# Reshaping a minibinder for a lipopolysaccharide-assembly protein

A single glutamate supplies the only charged side chain at this site on a Bacteroidota lipopolysaccharide-assembly protein. It sits on a helix, beside strands and loops that offer hydrophobic side chains, small polar groups and exposed backbone. A 71-residue minibinder meets this surface with its second and third helices.

Target sequence: MYSSFLSRTTYTLFLGFVFYCLSSCGIYSFTGTSISPDIKTISIRNYTNETGLGPAILSQNFTEKLKEYFLQNSNLKLVKTNGDLQLEGSIISYALGPVGAQQGTNQFQTGQQNRLTIRVRTKFTNTKDESLNYEKEFSFYDDFTLNQSLSTVENQKVETITDQIVLDIFNASVANW

Starting binder: NEELDELFEFFQEFAQYLEENEDDFNDKLAVERFFQAFELFAEALEDGDEERAEELANFLFFYEYVIIASQ

The predicted pose of the binder on its target:
Amino acid sequence: MYSSFLSRTTYTLFLGFVFYCLSSCGIYSFTGTSISPDIKTISIRNYTNETGLGPAILSQNFTEKLKEYFLQNSNLKLVKTNGDLQLEGSIISYALGPVGAQQGTNQFQTGQQNRLTIRVRTKFTNTKDESLNYEKEFSFYDDFTLNQSLSTVENQKVETITDQIVLDIFNASVANW
Amino acid sequence: NEELDELFEFFQEFAQYLEENEDDFNDKLAVERFFQAFELFAEALEDGDEERAEELANFLFFYEYVIIASQ
Repeated sequence: MYSSFLSRTTYTLFLGFVFYCLSSCGIYSFTGTSISPDIKTISIRNYTNETGLGPAILSQNFTEKLKEYFLQNSNLKLVKTNGDLQLEGSIISYALGPVGAQQGTNQFQTGQQNRLTIRVRTKFTNTKDESLNYEKEFSFYDDFTLNQSLSTVENQKVETITDQIVLDIFNASVANW
Repeated sequence: NEELDELFEFFQEFAQYLEENEDDFNDKLAVERFFQAFELFAEALEDGDEERAEELANFLFFYEYVIIASQ
């Protein structure tokens, strides 16, 4: 097989050069996003809550999380309308049920596990490359027990679920191309 | 659907109890959420949307439990 002692010195020098070259490319993809250089702006319309359920500010808070996540995790500038990228959508499900999807008249017991699921429909438009457009549903859940206060349950579980959905929308929009 | 109609009567009685005793409940948020879900439940039954009505019944049971447990 080769490769001997003399080749170790050559190999070390080659590895040093390859490492140097990889450093030159790091700026191009440092955030794990792949945004075309001619895309500079994003507009995000206010999401609506079609369910009639959950906190009154749910869709407003979701929209603001989405805006902040794009600002913090990309070089895009937020504009009010007609961004190079465009997002809009709605909360289409706010669902509660026992773990295991059982039905009954009195299923809520101390220590019973229950699941809150939120589903969001998002329409994404890339004005520079229509092949990247999508309209997709995003969902996530979090489990809880009934021995917690409603304020704690609703605030914490909604926060966890909406954080994950925002991440999934970001990845679908700018990272999975 | 006989089960959903029976649940409506059950929750309607609880809603009347809440209205008649509105100052007696500690968890006012849970009371507000119960009425929110009950209004939607009534609408789903009127529309014949049994899947949505069953989903809303789960919220009504949850809020009923929370209201009672907070007392």

All structures and binding effects here are computed, and none has been measured in an experiment. Each mutant is built on the running best and compared with it.

## L56M

Binder L56, on helix 3, rests against target L53. What does methionine do there?

Prediction: Binding is weaker. M56 still touches target L53, so the contacts offer little explanation, though its more flexible chain may cost more to hold in place.

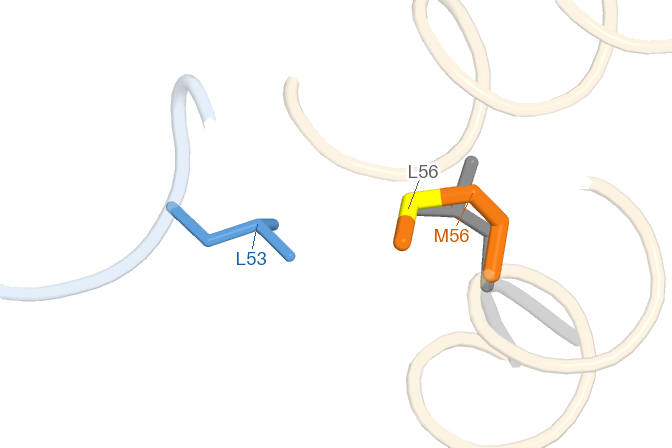
L56M beside target L53, with the old side chain gray, the new one orange and target residues blue. Only one of the repeated predictions is pictured each time, with dashes for its possible hydrogen bonds; the discussion ignores those that don't recur across predictions.

## L29Y, F59T and A69L

Binder L29, on helix 2, touches target L150 and S151. On helix 3, F59 covers target L53, Y94, A95 and L96, while A69 has no stable contact. How do tyrosine, threonine and leucine fare in their places?

Prediction: The mutant binds more strongly and becomes the running best. Y29 adds a hydrogen bond to target E154, L69 reaches target L146, and T59 only grazes the strand. Any of the three could be responsible.

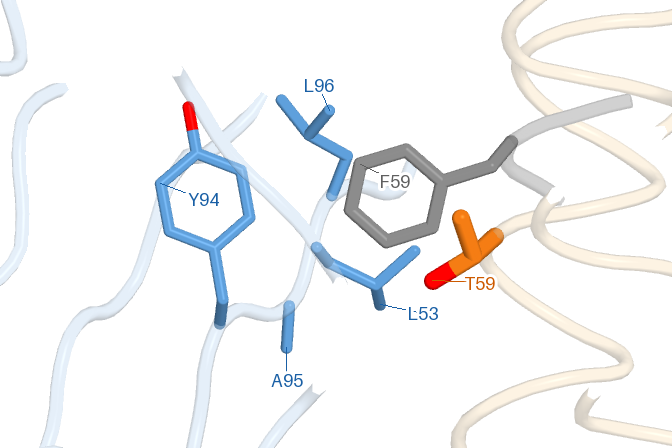
F59T with target L53, Y94, A95 and L96.

## L40V

Binder L40, on helix 2, lies against target G52 and L53. What happens with the shorter valine?

Prediction: Binding strengthens, and V40 is carried forward. It keeps both contacts, while binder Q36 now nestles against the same residues and hydrogen-bonds to the target G54 backbone. Less bulk may let the helix settle closer to this loop.

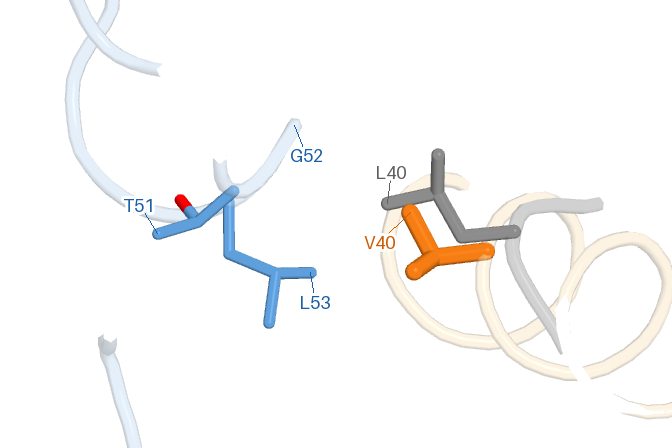
L40V with target T51, G52 and L53.

## R33F and E55R

Binder R33 lies along target G54 and P55, and binder E55 touches target A95. What follows from an aromatic ring at 33 and a reversed charge at 55?

Prediction: Binding is much weaker. F33 retains only target G54, R55 finds no steady partner, and binder R52 loses its hydrogen bond to the target T51 backbone. The two substitutions' effects cannot be separated.

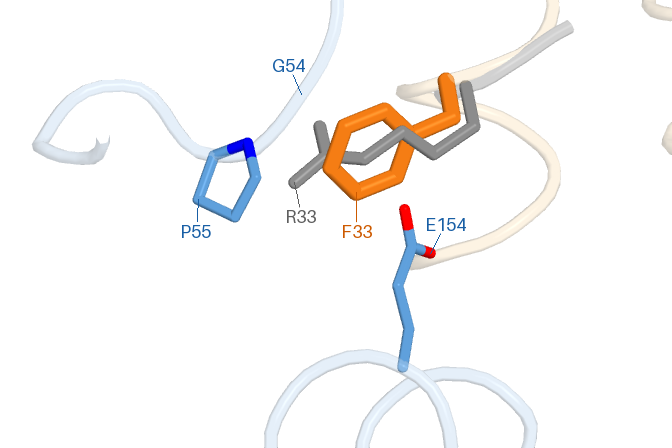
R33F with target G54, P55 and E154.

## Q12R and Y29F

Binder Q12, on helix 1, makes no lasting contact, whereas Y29 touches target L150 and S151 and hydrogen-bonds to E154. What if 12 gains a charge and 29 loses its hydroxyl?

Prediction: Binding is about the same, and the running best stands. R12 stays off the target, and F29 keeps the packing without the hydrogen bond, suggesting that the hydroxyl adds little.

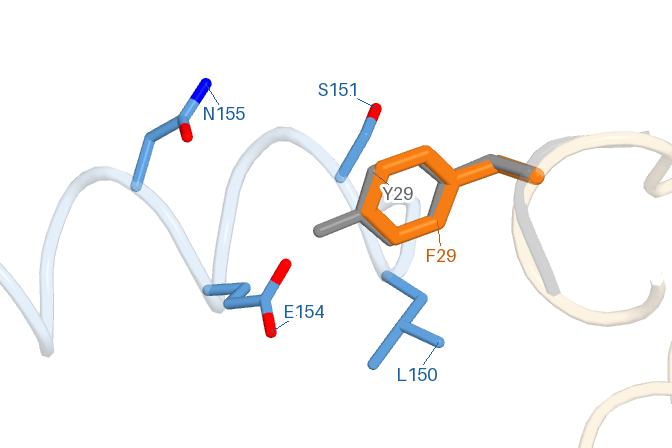
Y29F with target L150, S151, E154 and N155.

## E13D

Binder E13, also on helix 1, has no regular target partner. Does shortening it matter?

Prediction: Binding hardly changes. D13 keeps the charge and remains outside the interface, and it is not adopted.

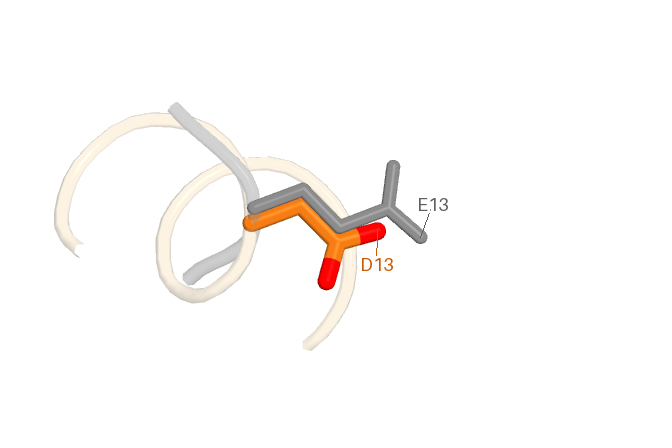
E13D, with no target residue near enough to draw.

## D24Q

Binder D24 is another helix 1 residue without a stable contact. What does a neutral glutamine do?

Prediction: There is no appreciable change in binding, probably because Q24 does not engage the target either. D24 stays.

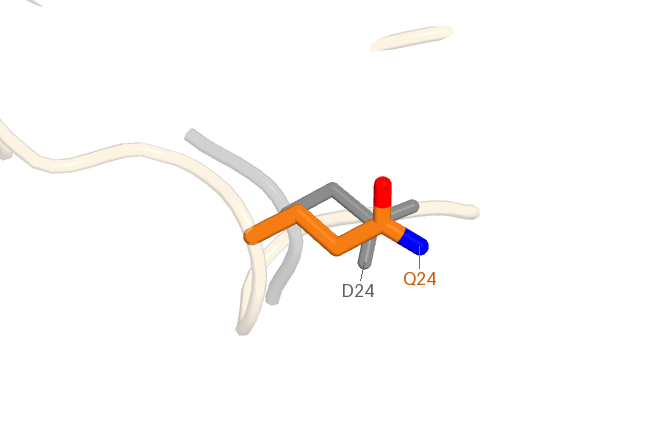
D24Q, with no target residue within drawing range.

## L7F, A30G and E54D

Binder L7 grazes target G104, binder A30 brushes target L150, and binder E54 leans on target Q103. How does changing all three play out?

Prediction: This mutant binds far more weakly. All three contacts disappear. Glycine may also destabilize helix 2, and phenylalanine may disturb the binder's own packing, but neither is tested alone.

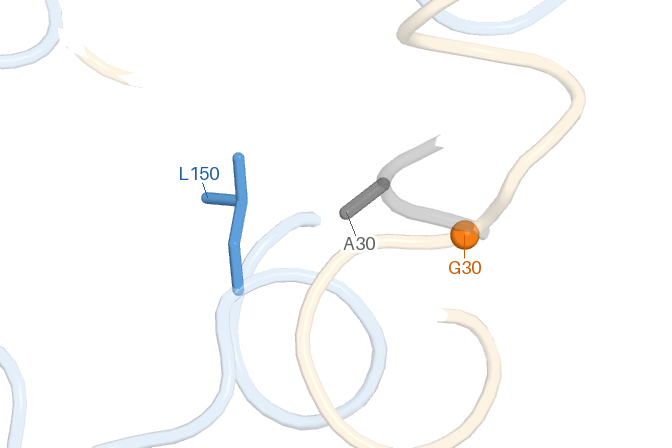
A30G beside target L150.

## F62V

Binder F62, on helix 3, spans target L96, F108, N114, F144, L146 and L150. What does the much smaller valine do here?

Prediction: Stronger binding makes this the running best. V62 touches target L96, G97 and F108, while binder A30 and R33 now pack against target L150. The ring may have been propping the two surfaces apart.

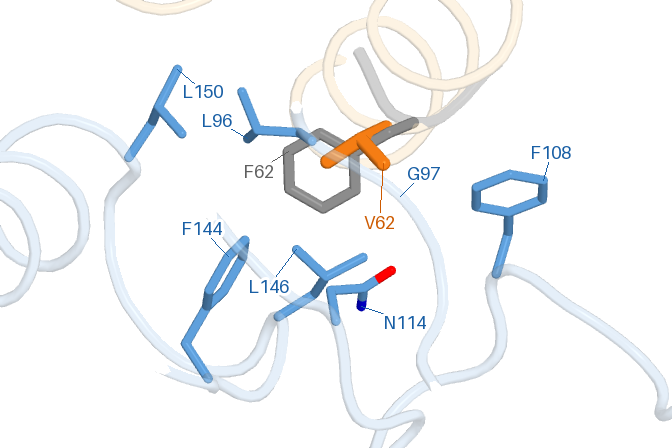
F62V with target L96, G97, F108, N114, F144, L146 and L150.

## Y29I, R52L and V62L

Binder Y29 engages target L150, S151 and E154, R52 hydrogen-bonds to the target T51 backbone, and V62 meets target L96, G97 and F108. What do isoleucine at 29 and leucines at 52 and 62 bring?

Prediction: Binding weakens. I29 keeps only target S151, and L52 loses contact. L62 reaches target N114 and L146, but binder T59 gives up a backbone hydrogen bond with target L96. Renewed crowding at 62 is plausible, as are the losses at 29 and 52.

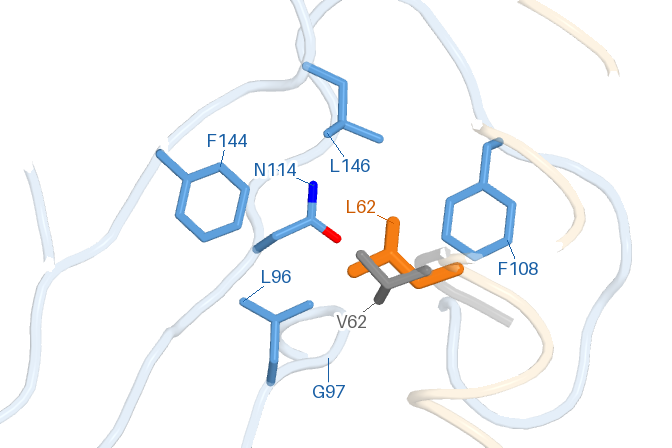
V62L with target L96, G97, F108, N114, F144 and L146.

## F35L

Binder F35 sits on helix 2 without steadily touching the target. How does leucine compare?

Prediction: The two bind about equally. L35 is likewise hydrophobic and outside the interface, and the running best keeps F35.

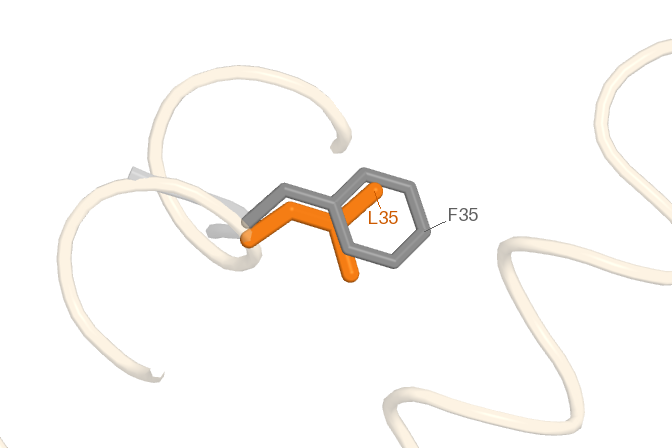
F35L, with no target residue close enough to show.

## N1S and V66A

Binder N1 has no stable contact, while V66, on helix 3, sits against target L146 and L150. What comes of shrinking both?

Prediction: Binding is stronger, and both substitutions are kept. A66 retains both leucines, and binder L69 now rests on target T110 and L146. Since S1 stays off the target, a closer fit around 66 is the likelier cause, though it is not isolated.

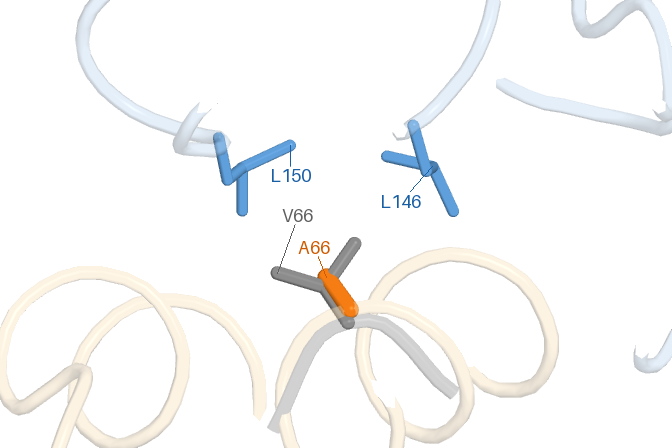
V66A with target L146 and L150.

## Q36L

Binder Q36 touches target L53 and hydrogen-bonds to the backbone of target G52 and G54. What happens when leucine replaces its amide?

Prediction: Binding holds roughly level, and Q36 stays. L36 only skims target L53, and binder R33 loses its salt bridge to target E154. New contacts from binder Y65 to target Q109, Q112 and L146 may compensate.

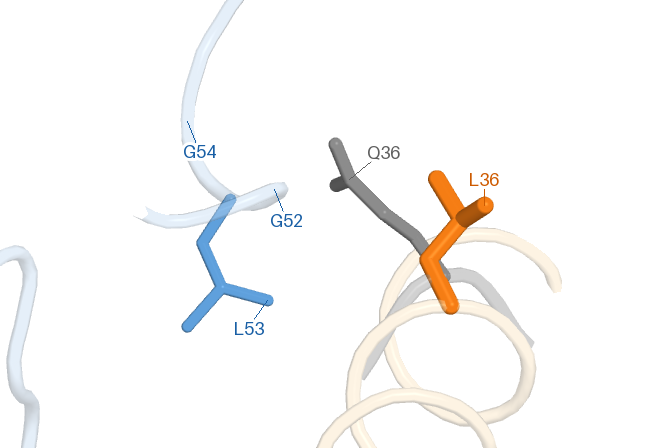
Q36L with target G52, L53 and G54.

## R33M

Binder R33 lies on target G54 and P55, hydrogen-bonds to the G54 backbone and forms a salt bridge with E154. How does uncharged methionine fare?

Prediction: Binding is essentially unchanged, so R33 remains. M33 makes only glancing contacts. The salt bridge seems dispensable, perhaps because it barely repays the cost of displacing water from both charges.

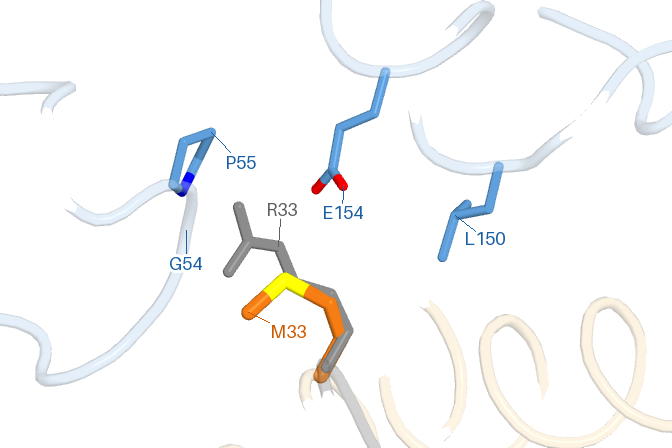
R33M with target G54, P55, L150 and E154.

## E55Y and A66G

Binder E55 touches target A95, and binder A66 meets target L146 and L150. What follows from enlarging the first and removing the second's methyl group?

Prediction: The result is weaker binding. Y55 gains hydrogen bonds to the backbone of target L96 and G97, but G66 scarcely reaches target L146, and binder R33, R52 and L56 lose contacts with the target's T51–G54 loop. Glycine may be too small or flexible, or tyrosine may shift the binder.

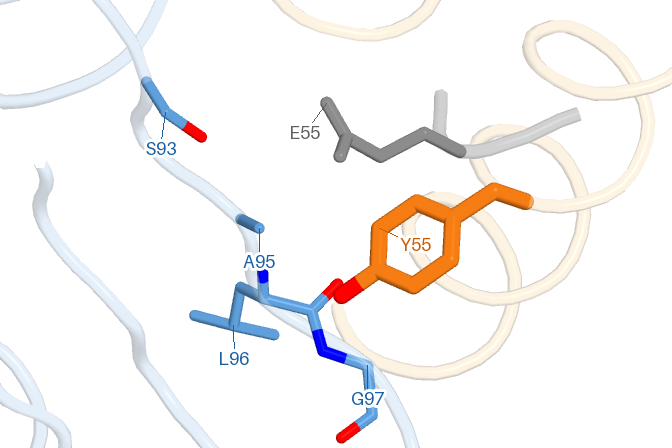
E55Y with target S93, A95, L96 and G97.

## Y29M, V40A and E55Y

Binder Y29 engages target L150, S151 and E154, V40 meets target G52 and L53, and E55 touches target A95. How do methionine, alanine and tyrosine do together?

Prediction: Binding is far weaker. M29 holds only target S151, A40 hardly reaches target L53, and Y55 touches just target A95. Lost hydrophobic packing at 29 and 40 is a likely contributor, although Y55 may share the blame.

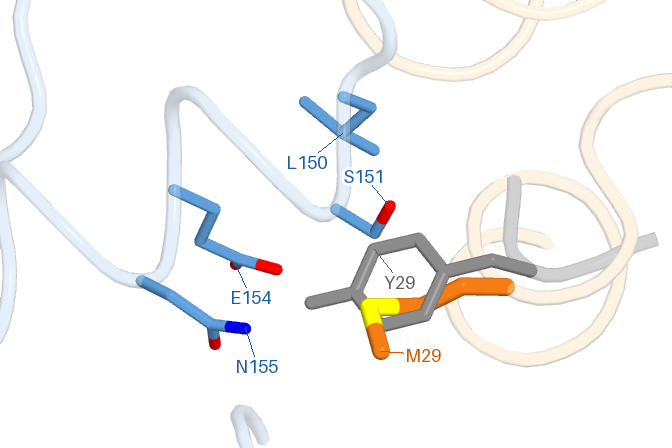
Y29M with target L150, S151, E154 and N155.

## The overall best

The best design is the mutant that introduced N1S and V66A, which also carries L29Y, L40V, F59T, F62V and A69L. Its modeled interface is confident, and its predicted binding is much stronger than the starting binder's.

Final binder: SEELDELFEFFQEFAQYLEENEDDFNDKYAVERFFQAFEVFAEALEDGDEERAEELANTLFVYEYAIILSQ

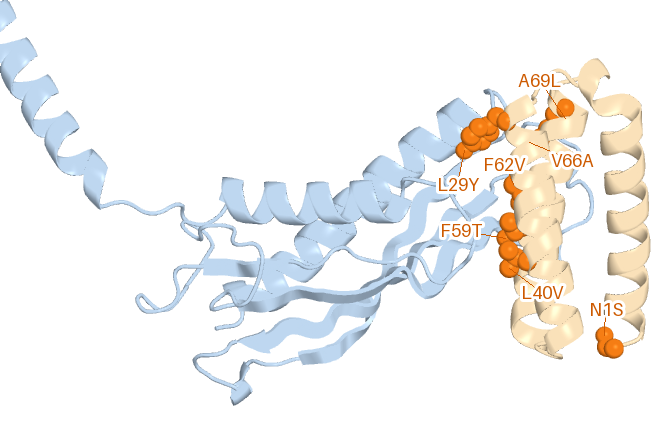
The final complex, with the target pale blue, the binder pale orange and side chains that differ from the start as orange spheres.

## What this target wants

The predictions favor compact hydrophobic side chains on the binder: valine at 40 and leucine at 56 against target L53, valine at 62 against target L96 and F144, and probably alanine at 66 against target L146 and L150. With less direct support, they favor an aromatic ring at 29 on target L150 and S151, threonine at 59 hydrogen-bonding to the target L96 backbone, and leucine at 69 on target T110 and L146.

The binder's polar contacts at 29, 33 and 36 each appear replaceable, including those to target E154. R52's hydrogen bond to target T51 may matter more, since it is missing from several mutants predicted to bind more weakly.

The predictions argue against phenylalanine at binder position 62 and methionine at 56. Glycine at 30 or 66, alanine at 40, a nonaromatic replacement for Y29, and arginine or tyrosine at 55 also look risky, though each appears only alongside other substitutions. The favored side chains seem small enough to let the helices approach, yet large enough to keep touching the target.